The target is a gamma-butyrobetaine hydroxylase-like N-terminal domain-containing protein from Planctomycetota.

Target sequence: MNTNTPKVITKSDPARISIAWADGQSSSYSAAELRRICPCAHCVDELTGRKLLDPKTVPQDLLHRQVRLVGRYALRIEFSDGHQTGLYQFDFLRSHAPVDSAPTSGGTSQDQ

Starting antibody Fv, with heavy chain (HC) and light chain (LC) each numbered sequentially: VH: QVQLVQSGAEVKKPGASVKVSCKASGYTFTDYAMHWVRQAPGQGLEYMGWILTNSDRTNYAQKFQGRVTMTRDTSISTVYMEVRRLRSDDTAVYYCATNQTFGQVWGQGTLVTVSS VL: DIVMTQSPSSLSASVGDRVTITCRASQNIEDDLHWYQHEPGKAPKLLIYAASHLAGGVTSRFSGSGSGTDFTLTISTLQPEDFATYYCLQGDPYSKTFGGGTKVDIK

Structure prediction before any mutation:
């Protein structure tokens, strides 16, 4: 059984996408981080696995422009640089989640 | 704790400008955009736009294009929102807000009164 | 631009009532719809995000439902602190738009 099922996906910040997972964990990604790891054939050679995208070309202030759920297994993301060919499976997103801040961010409410 | 503190109330004449500040604390300022919302007396909430805090990139709602400018000063974790060519219908409480992972923090609001 | 039509614009209710507020989008917005409570003299408060998810610290008397174009906020058992104005927000960062609001007054 796959535990990498998203419960909630938020995109309220124009440069950030966050996922609450069914197992209670959460992940938060900047759009720039997601762009740098895009798995599409323009960014990664399908045959060799070599990265074709130079991550240094991705601006730090990149935005997501459109985020769409694809079936129950992936997100498709269009970025402010016009790139929209990446299909981000939830297993892929979970395995590439940035390490959250130390305990100060884990479980702490930001509602005040 | 995450906190947004706004500058105090202002009284302005039509045609003037106003610049409202919003100082952030308790989080990494450059990780989250800052949003602005206003409410005129007897009216609903009105979305104004956002600024990225790791750059000067902005997006303004169409009705505010050309009259609103947002800037930031990362050295003091502060965003500024300026409305130019004020009219009496710009009288409102102005709020800054930031989204956190699955939460929101709002400033306390700044009343701007535009009267002759 | 996406137009958010909220109804009713106002209603009167008693403590204990079930209250239902609707919001309709002029085009499909999937689940990118959020509900806010606003009391005079306070900042707005997020109640529901992504159509149906309770924000942190929000009582389970509030619930949200819907997707696409039609959305509903429900207060199951109205309490004295729930007399406020409620707004829906369409959350696309390039066209964020509030509904017109629903004022809930004590009967």
């Amino acid at each position: 059984m796959n535990t990498n099922t998203p419960k909630v996906i938020t995109k309220s910040d124009p440069a950030r996408i966050s996922i609450a997972w069914a197992d209670g964990q959460s992940s938060s990604y900047s759009a720039a981080e997601l762009r740098r790891i895009c798995p599409c054939a323009h960014c990664v050679d399908e045959l060799t696995g070599r990265k074709l995208l130079d991550p240094k070309t991705v601006p730090q202030d990149l935005l997501h422009r459109q985020v769409r759920l694809v079936g129950r297994y992936a997100l498709r993301i269009e970025f402010s640089d016009g790139h929209q060919t990446g299909l981000y499976q939830f297993d892929f997103l979970r395995s590439h989640a940035p390490v959250d801040s130390a305990p100060t961010s884990g479980g702490t409410s930001q509602d005040q | 704790q995450v906190q947004l503190v706004q500058s105090g109330a202002e009284v302005k004449k039509p045609g003037a400008s106003v610049k409202v500040s919003c100082k952030a604390s308790g989080y990494t300022f450059t990780d989250y955009a800052m949003h602005w919302v206003r409410q005129a007396p007897g009216q609903g909430l009105e979305y104004m736009g956002w600024i990225l805090t790791n750059s000067d990139r902005t997006n303004y709602a169409q009705k505010f294009q050309g009259r609103v400018t947002m800037t930031r000063d990362t050295s003091i974790s502060t965003v500024y929102m300026e409305v130019r060519r004020l009219r009496s219908d710009d009288t409102a409480v102005y709020y800054c807000a930031t989204n956190q992972t699955f939460g929101q923090v709002w400033g306390q609001g700044t009343l701007v009164t535009v009267s002759s | 631009d996406i137009v958010m039509t909220q109804s009713p614009s106002s209603l009167s209710a008693s403590v204990g009532d079930r209250v239902t507020i609707t919001c309709r989008a002029s085009q499909n917005i999937e689940d990118d719809l959020h509900w806010y409570q606003h009391e005079p003299g306070k900042a707005p408060k997020l109640l529901i995000y992504a159509a149906s998810h309770l924000a942190g610290g929000v009582t389970s008397r509030f619930s949200g439902s819907g997707s696409g174009t039609d959305f509903t906020l429900t207060i199951s058992t109205l309490q004295p602190e729930d007399f406020a104005t409620y707004y829906c927000l369409q959350g696309d960062p390039y066209s964020k738009t509030f509904g017109g609001g629903t004022k809930v007054d004590i009967k």

All structures and binding effects here are computed by a model rather than measured.

## Mutant 1: HC 101

The edit puts glycine in place of HC Thr101, a CDR-H3 residue that grazes target Ser18 and Ser28. It is predicted to be beneficial, and this mutant becomes the parent. Gly101 only brushes target Thr10 and Ser18, so contacts do not explain the gain. Glycine may relieve crowding or let the loop bend more easily.

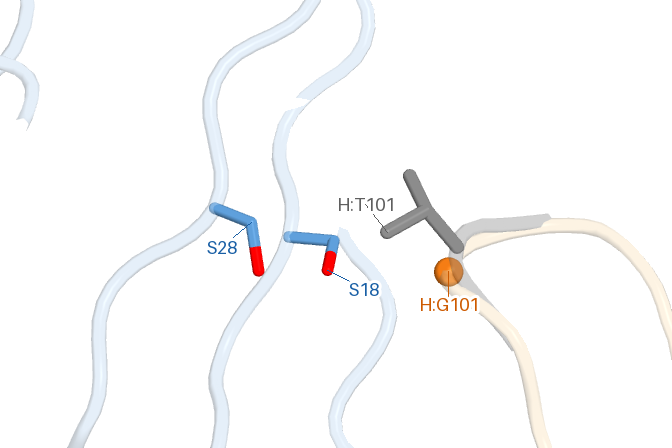
Glycine in place of HC Thr101 near target Ser18 and Ser28, with the old side chain gray, the new residue orange and target residues blue. Here and below, any dashes link polar atoms that lie close in one sampled model; some don't hold up in repeat predictions, and the text doesn't count them.

## Mutant 2: HC 55 and LC 32

Aspartate goes in place of HC Ser55 (CDR-H2), which hydrogen-bonds to target Asp61, and leucine in place of LC Asp32 (CDR-L1), which lies against target Lys11. The pair is computed to be strongly unfavorable. No reliable binding pose emerges. One edit sets like charges together and the other removes an acid beside a lysine, so either could be responsible.

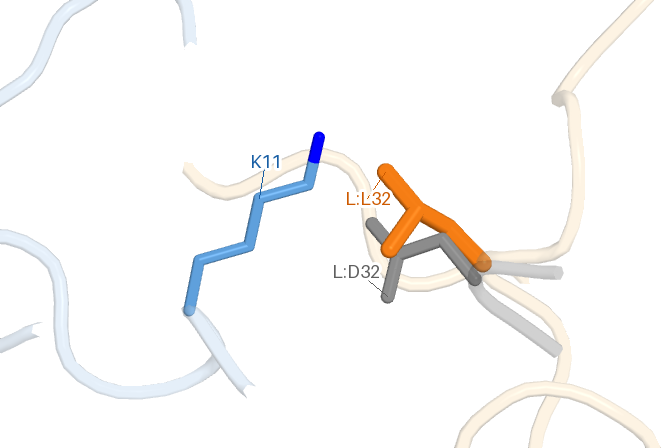
Leucine in place of LC Asp32 near target Lys11, overlaid on the parent's pose.

## Mutant 3: HC 55

Threonine in place of HC Ser55 alters the hydrogen-bond partner of target Asp61 on its own. This is expected to hurt. Thr55 still touches Asp61, as HC Arg57 now does, but the hydrogen bond is gone. The added methyl group probably keeps the hydroxyl from lining up.

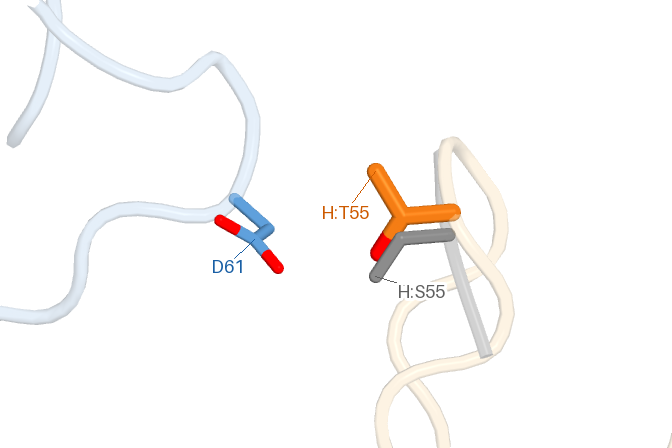
Threonine in place of HC Ser55, beside target Asp61.

## Mutant 4: HC 31

Serine goes in place of HC Asp31, a CDR-H1 residue that makes only glancing contact with target Arg16 in the parent. The edit is predicted to be neutral and is not kept. Ser31 hydrogen-bonds to Arg16 through its backbone, which suggests that the side chain matters little.

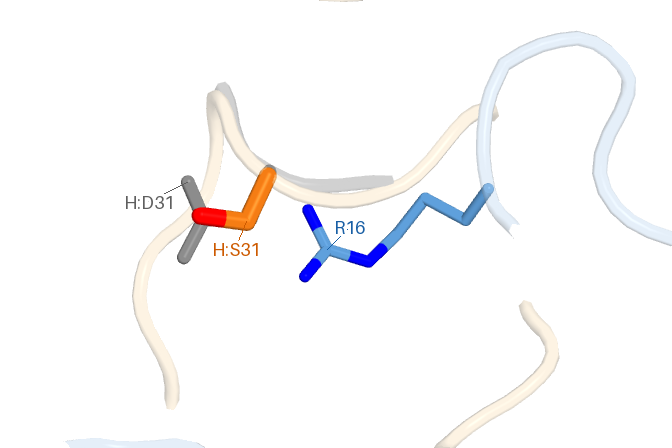
Serine in place of HC Asp31, beside target Arg16.

## Mutant 5: HC 102

Glycine in place of HC Phe102 removes a CDR-H3 ring that rests on target Val8, Thr10, Ser18, Ile19 and Ala20. The computed effect is highly unfavorable. The antibody shifts, and Gly102 merely grazes target Gly107. The ring apparently anchors the loop by covering this uncharged strand surface.

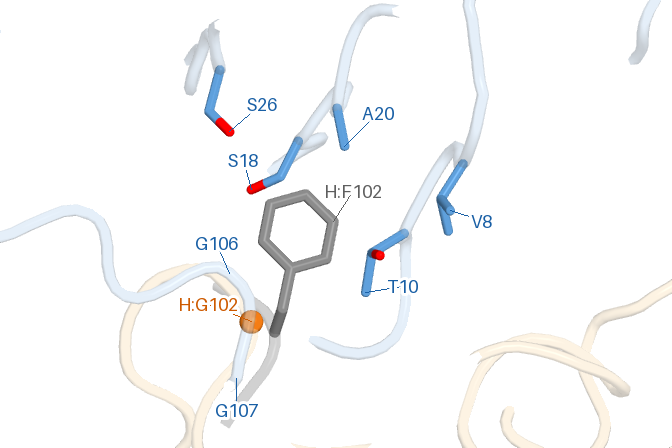
Glycine in place of HC Phe102, with target residues including Val8, Thr10, Ser18, Ala20 and Gly107.

## Mutant 6: HC 57

Here glycine is in place of HC Arg57. This CDR-H2 arginine hydrogen-bonds to the backbone of target Asp61 and lies against Leu63, though close to the like charge of target Arg65. The edit is predicted to be deleterious. Gly57 makes no lasting contact, and HC Leu52 loses touch with Asp61. The arginine's contacts seem to outweigh any repulsion.

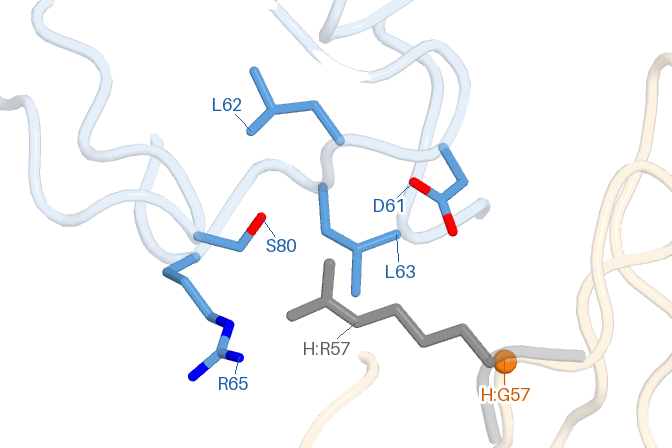
Glycine in place of HC Arg57, near target Asp61, Leu63 and Arg65.

## Mutant 7: LC 93

The next edit is tyrosine in place of LC Pro93, which sits in CDR-L3 against target Pro14. It is expected to hurt. Tyr93 keeps that contact and adds backbone hydrogen bonds to target His64 and Arg65, but the pose moves, and HC Arg57 is no longer near Arg65. The extra contacts may come at the cost of a poorer overall fit, or of the rigidity proline gives the loop.

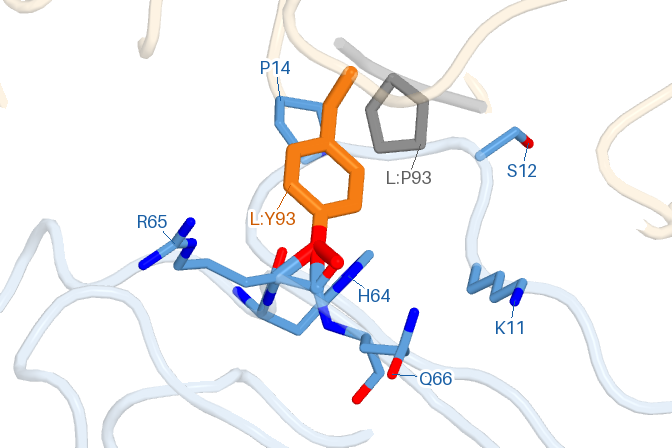
Tyrosine in place of LC Pro93, near target Pro14, His64 and Arg65.

## Mutant 8: HC 57

Tryptophan in place of HC Arg57 offers a large neutral ring where arginine meets target Leu63 and the Asp61 backbone. The result is computed to be unfavorable. Trp57 holds on to Leu63 but loses the hydrogen bond. Glycine loses it too, so this bond is probably part of arginine's advantage.

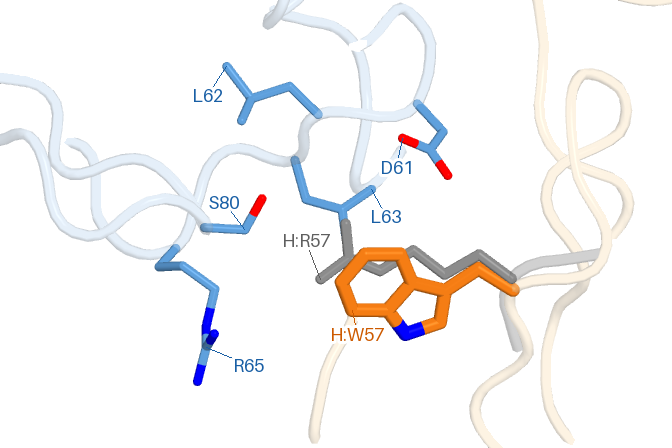
Tryptophan in place of HC Arg57, near target Asp61, Leu63 and Arg65.

## Mutant 9: HC 102

Tyrosine in place of HC Phe102 adds a hydroxyl to the ring covering target Val8, Thr10 and Ser18 through Ala20. This is predicted to be severely deleterious. Tyr102 hydrogen-bonds to target Ser26 and retains Thr10 and Ala20, but gives up Val8, Ser18 and Ile19. The hydroxyl likely displaces the ring, and the new bond does not repay the lost packing.

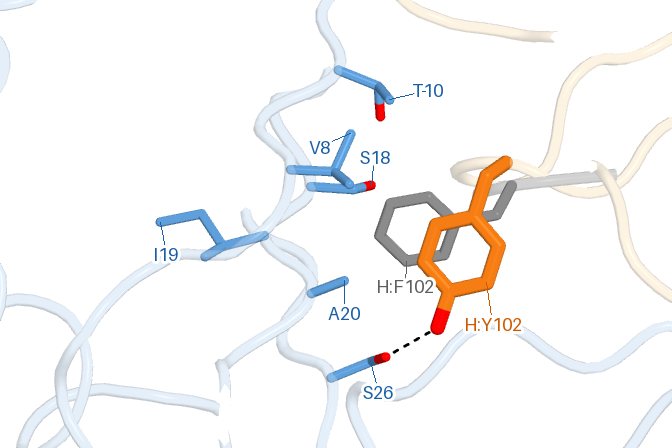
Tyrosine in place of HC Phe102, with target Val8, Thr10, Ser18, Ile19, Ala20 and Ser26.

## Mutant 10: HC 55

This mutant has phenylalanine in place of HC Ser55, the serine bonded to target Asp61. The edit is expected to hurt. Phe55 leans on target Gln60 and Asp61 in a shifted pose. HC Arg57 gains a salt bridge to Asp61, but the serine's hydrogen bond disappears, as does one from HC Asn54 to the Gln60 backbone. Together with threonine, this suggests a need for a small, well-aligned donor.

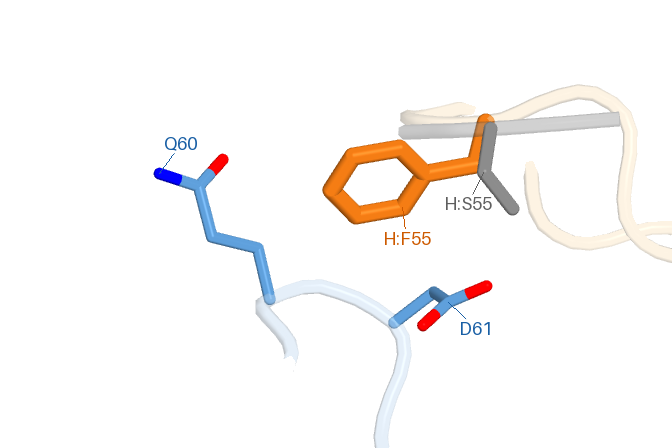
Phenylalanine in place of HC Ser55, beside target Gln60 and Asp61.

## Mutant 11: LC 49

Arginine goes in place of LC Tyr49, a framework residue lying against target Val8 and Thr10. The edit is computed to be favorable, giving a new parent that also carries HC Gly101. Arg49 scarcely reaches Val8, so no new contact accounts for the gain. The tyrosine's packing appears dispensable.

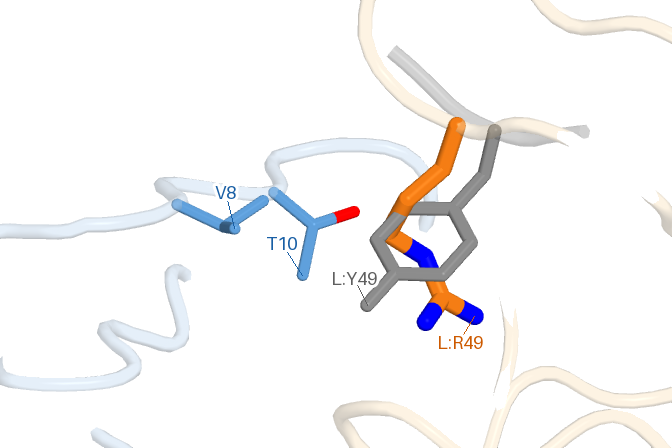
Arginine in place of LC Tyr49, near target Val8 and Thr10.

## Mutant 12: HC 101

Threonine in place of HC Gly101, which lightly touches target Thr10 and Ser18, restores the starting residue. It is expected to hurt badly. The model finds no dependable pose. The direction agrees with mutant 1, and the larger effect hints that glycine matters more once LC Tyr49 is gone.

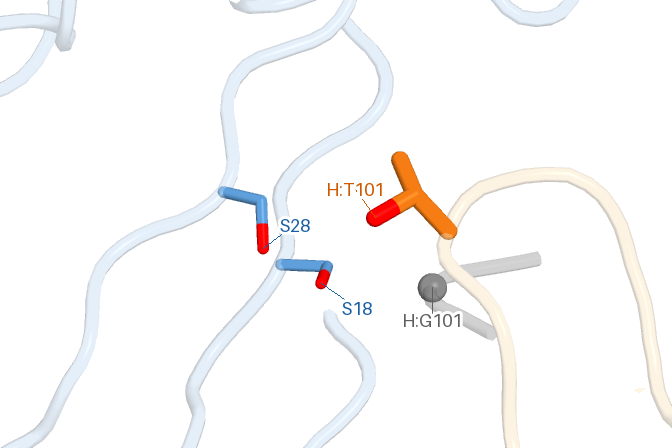
Threonine in place of HC Gly101, near target Ser18 and Ser28.

## Mutant 13: HC 32 and LC 49

Aspartate goes in place of HC Tyr32 (CDR-H1), which rests on target Arg16, and asparagine in place of LC Arg49, which skims target Val8. Together they are predicted to be beneficial, and both pass into the parent. HC Asp32 forms a salt bridge with Arg16, despite the like charge of target Asp13 nearby. Asn49 has no stable contact, while LC His53 gains a hydrogen bond to the backbone of target Lys7. Either new interaction could help, and the two edits cannot be credited separately.

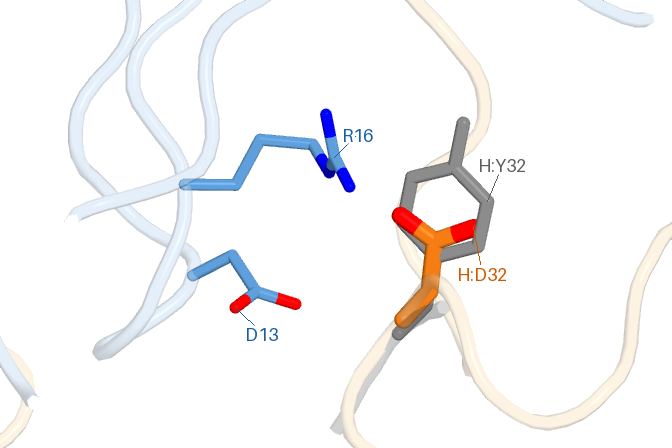
Aspartate in place of HC Tyr32, near target Asp13 and Arg16.

## Mutant 14: LC 30 and LC 54

Alanine in place of LC Glu30 (CDR-L1) accompanies isoleucine in place of LC Leu54 (CDR-L2). Glu30 just reaches target Lys11, and Leu54 has no consistent contact. The pair is predicted to be neutral, so the parent stands. Neither new residue engages the target, as fits positions at or beyond the rim of the interface.

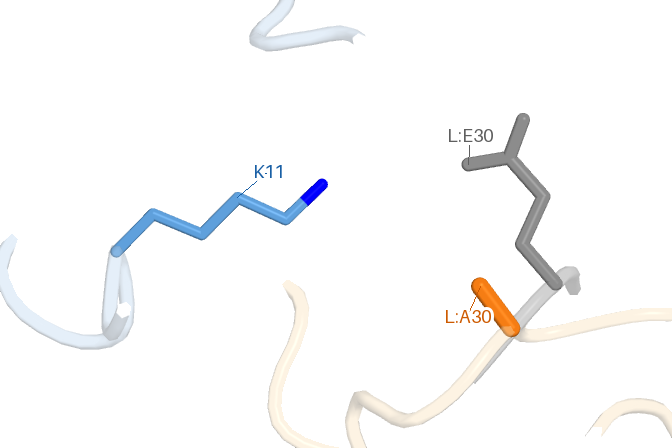
Alanine in place of LC Glu30, near target Lys11.

## Mutant 15: HC 50 and HC 55

Isoleucine goes in place of HC Trp50, which spans target Pro14 and Leu63, and tyrosine in place of HC Ser55, the partner of target Asp61. These CDR-H2 edits are computed to be strongly unfavorable. No trustworthy pose remains. Losing the broad ring and adding bulk at position 55 are both plausible causes.

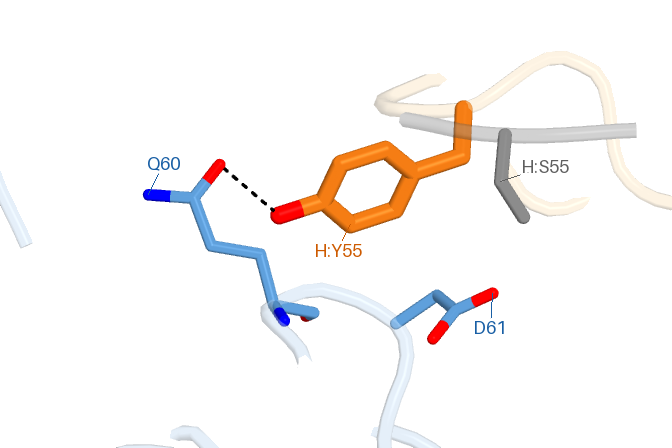
Tyrosine in place of HC Ser55, beside target Gln60 and Asp61.

## What the predictions favor

The best design is mutant 13, with HC Asp32, HC Gly101 and LC Asn49. Its predicted binding is far better than the starting antibody's, and its interface is modelled with moderate confidence.

Final sequence: VH: QVQLVQSGAEVKKPGASVKVSCKASGYTFTDDAMHWVRQAPGQGLEYMGWILTNSDRTNYAQKFQGRVTMTRDTSISTVYMEVRRLRSDDTAVYYCATNQGFGQVWGQGTLVTVSS VL: DIVMTQSPSSLSASVGDRVTITCRASQNIEDDLHWYQHEPGKAPKLLINAASHLAGGVTSRFSGSGSGTDFTLTISTLQPEDFATYYCLQGDPYSKTFGGGTKVDIK

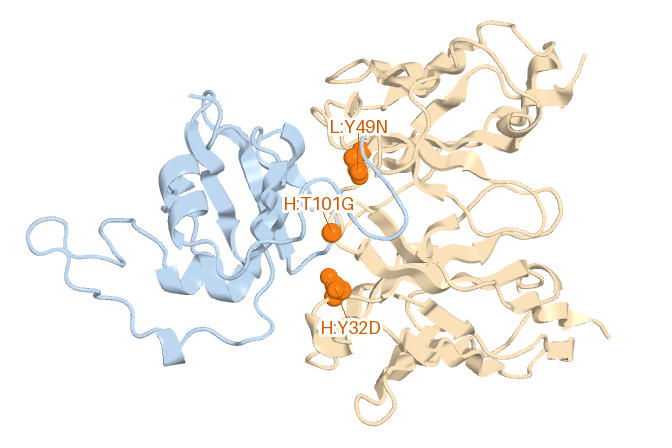
The final complex, with the target pale blue, the antibody pale orange and side chains that differ from the start as orange spheres.

On the target's strands around Val8, Thr10 and Ser18 through Ala20, the predictions favor phenylalanine at HC 102, with glycine beside it at HC 101. At the loop bearing target Asp61, they favor a small hydrogen-bond donor, serine, at HC 55 and arginine at HC 57 to reach the backbone. An acid at HC 32 facing target Arg16 and asparagine at LC 49 are supported as a pair.

Target Pro14 and Leu63 are covered by nonpolar and aromatic side chains: HC Trp50 and Leu52, and LC Pro93 and Tyr94. Of these, only Pro93 is edited alone, and it is preferred to tyrosine. HC 31, LC 30 and LC 54 appear tolerant of the edits tried.

The predictions disfavor removing or hydroxylating the HC 102 ring, returning threonine to HC 101, enlarging HC 55, and putting glycine or tryptophan at HC 57. New contacts that come with a shifted pose, or at the cost of existing packing, tend to leave the design worse off.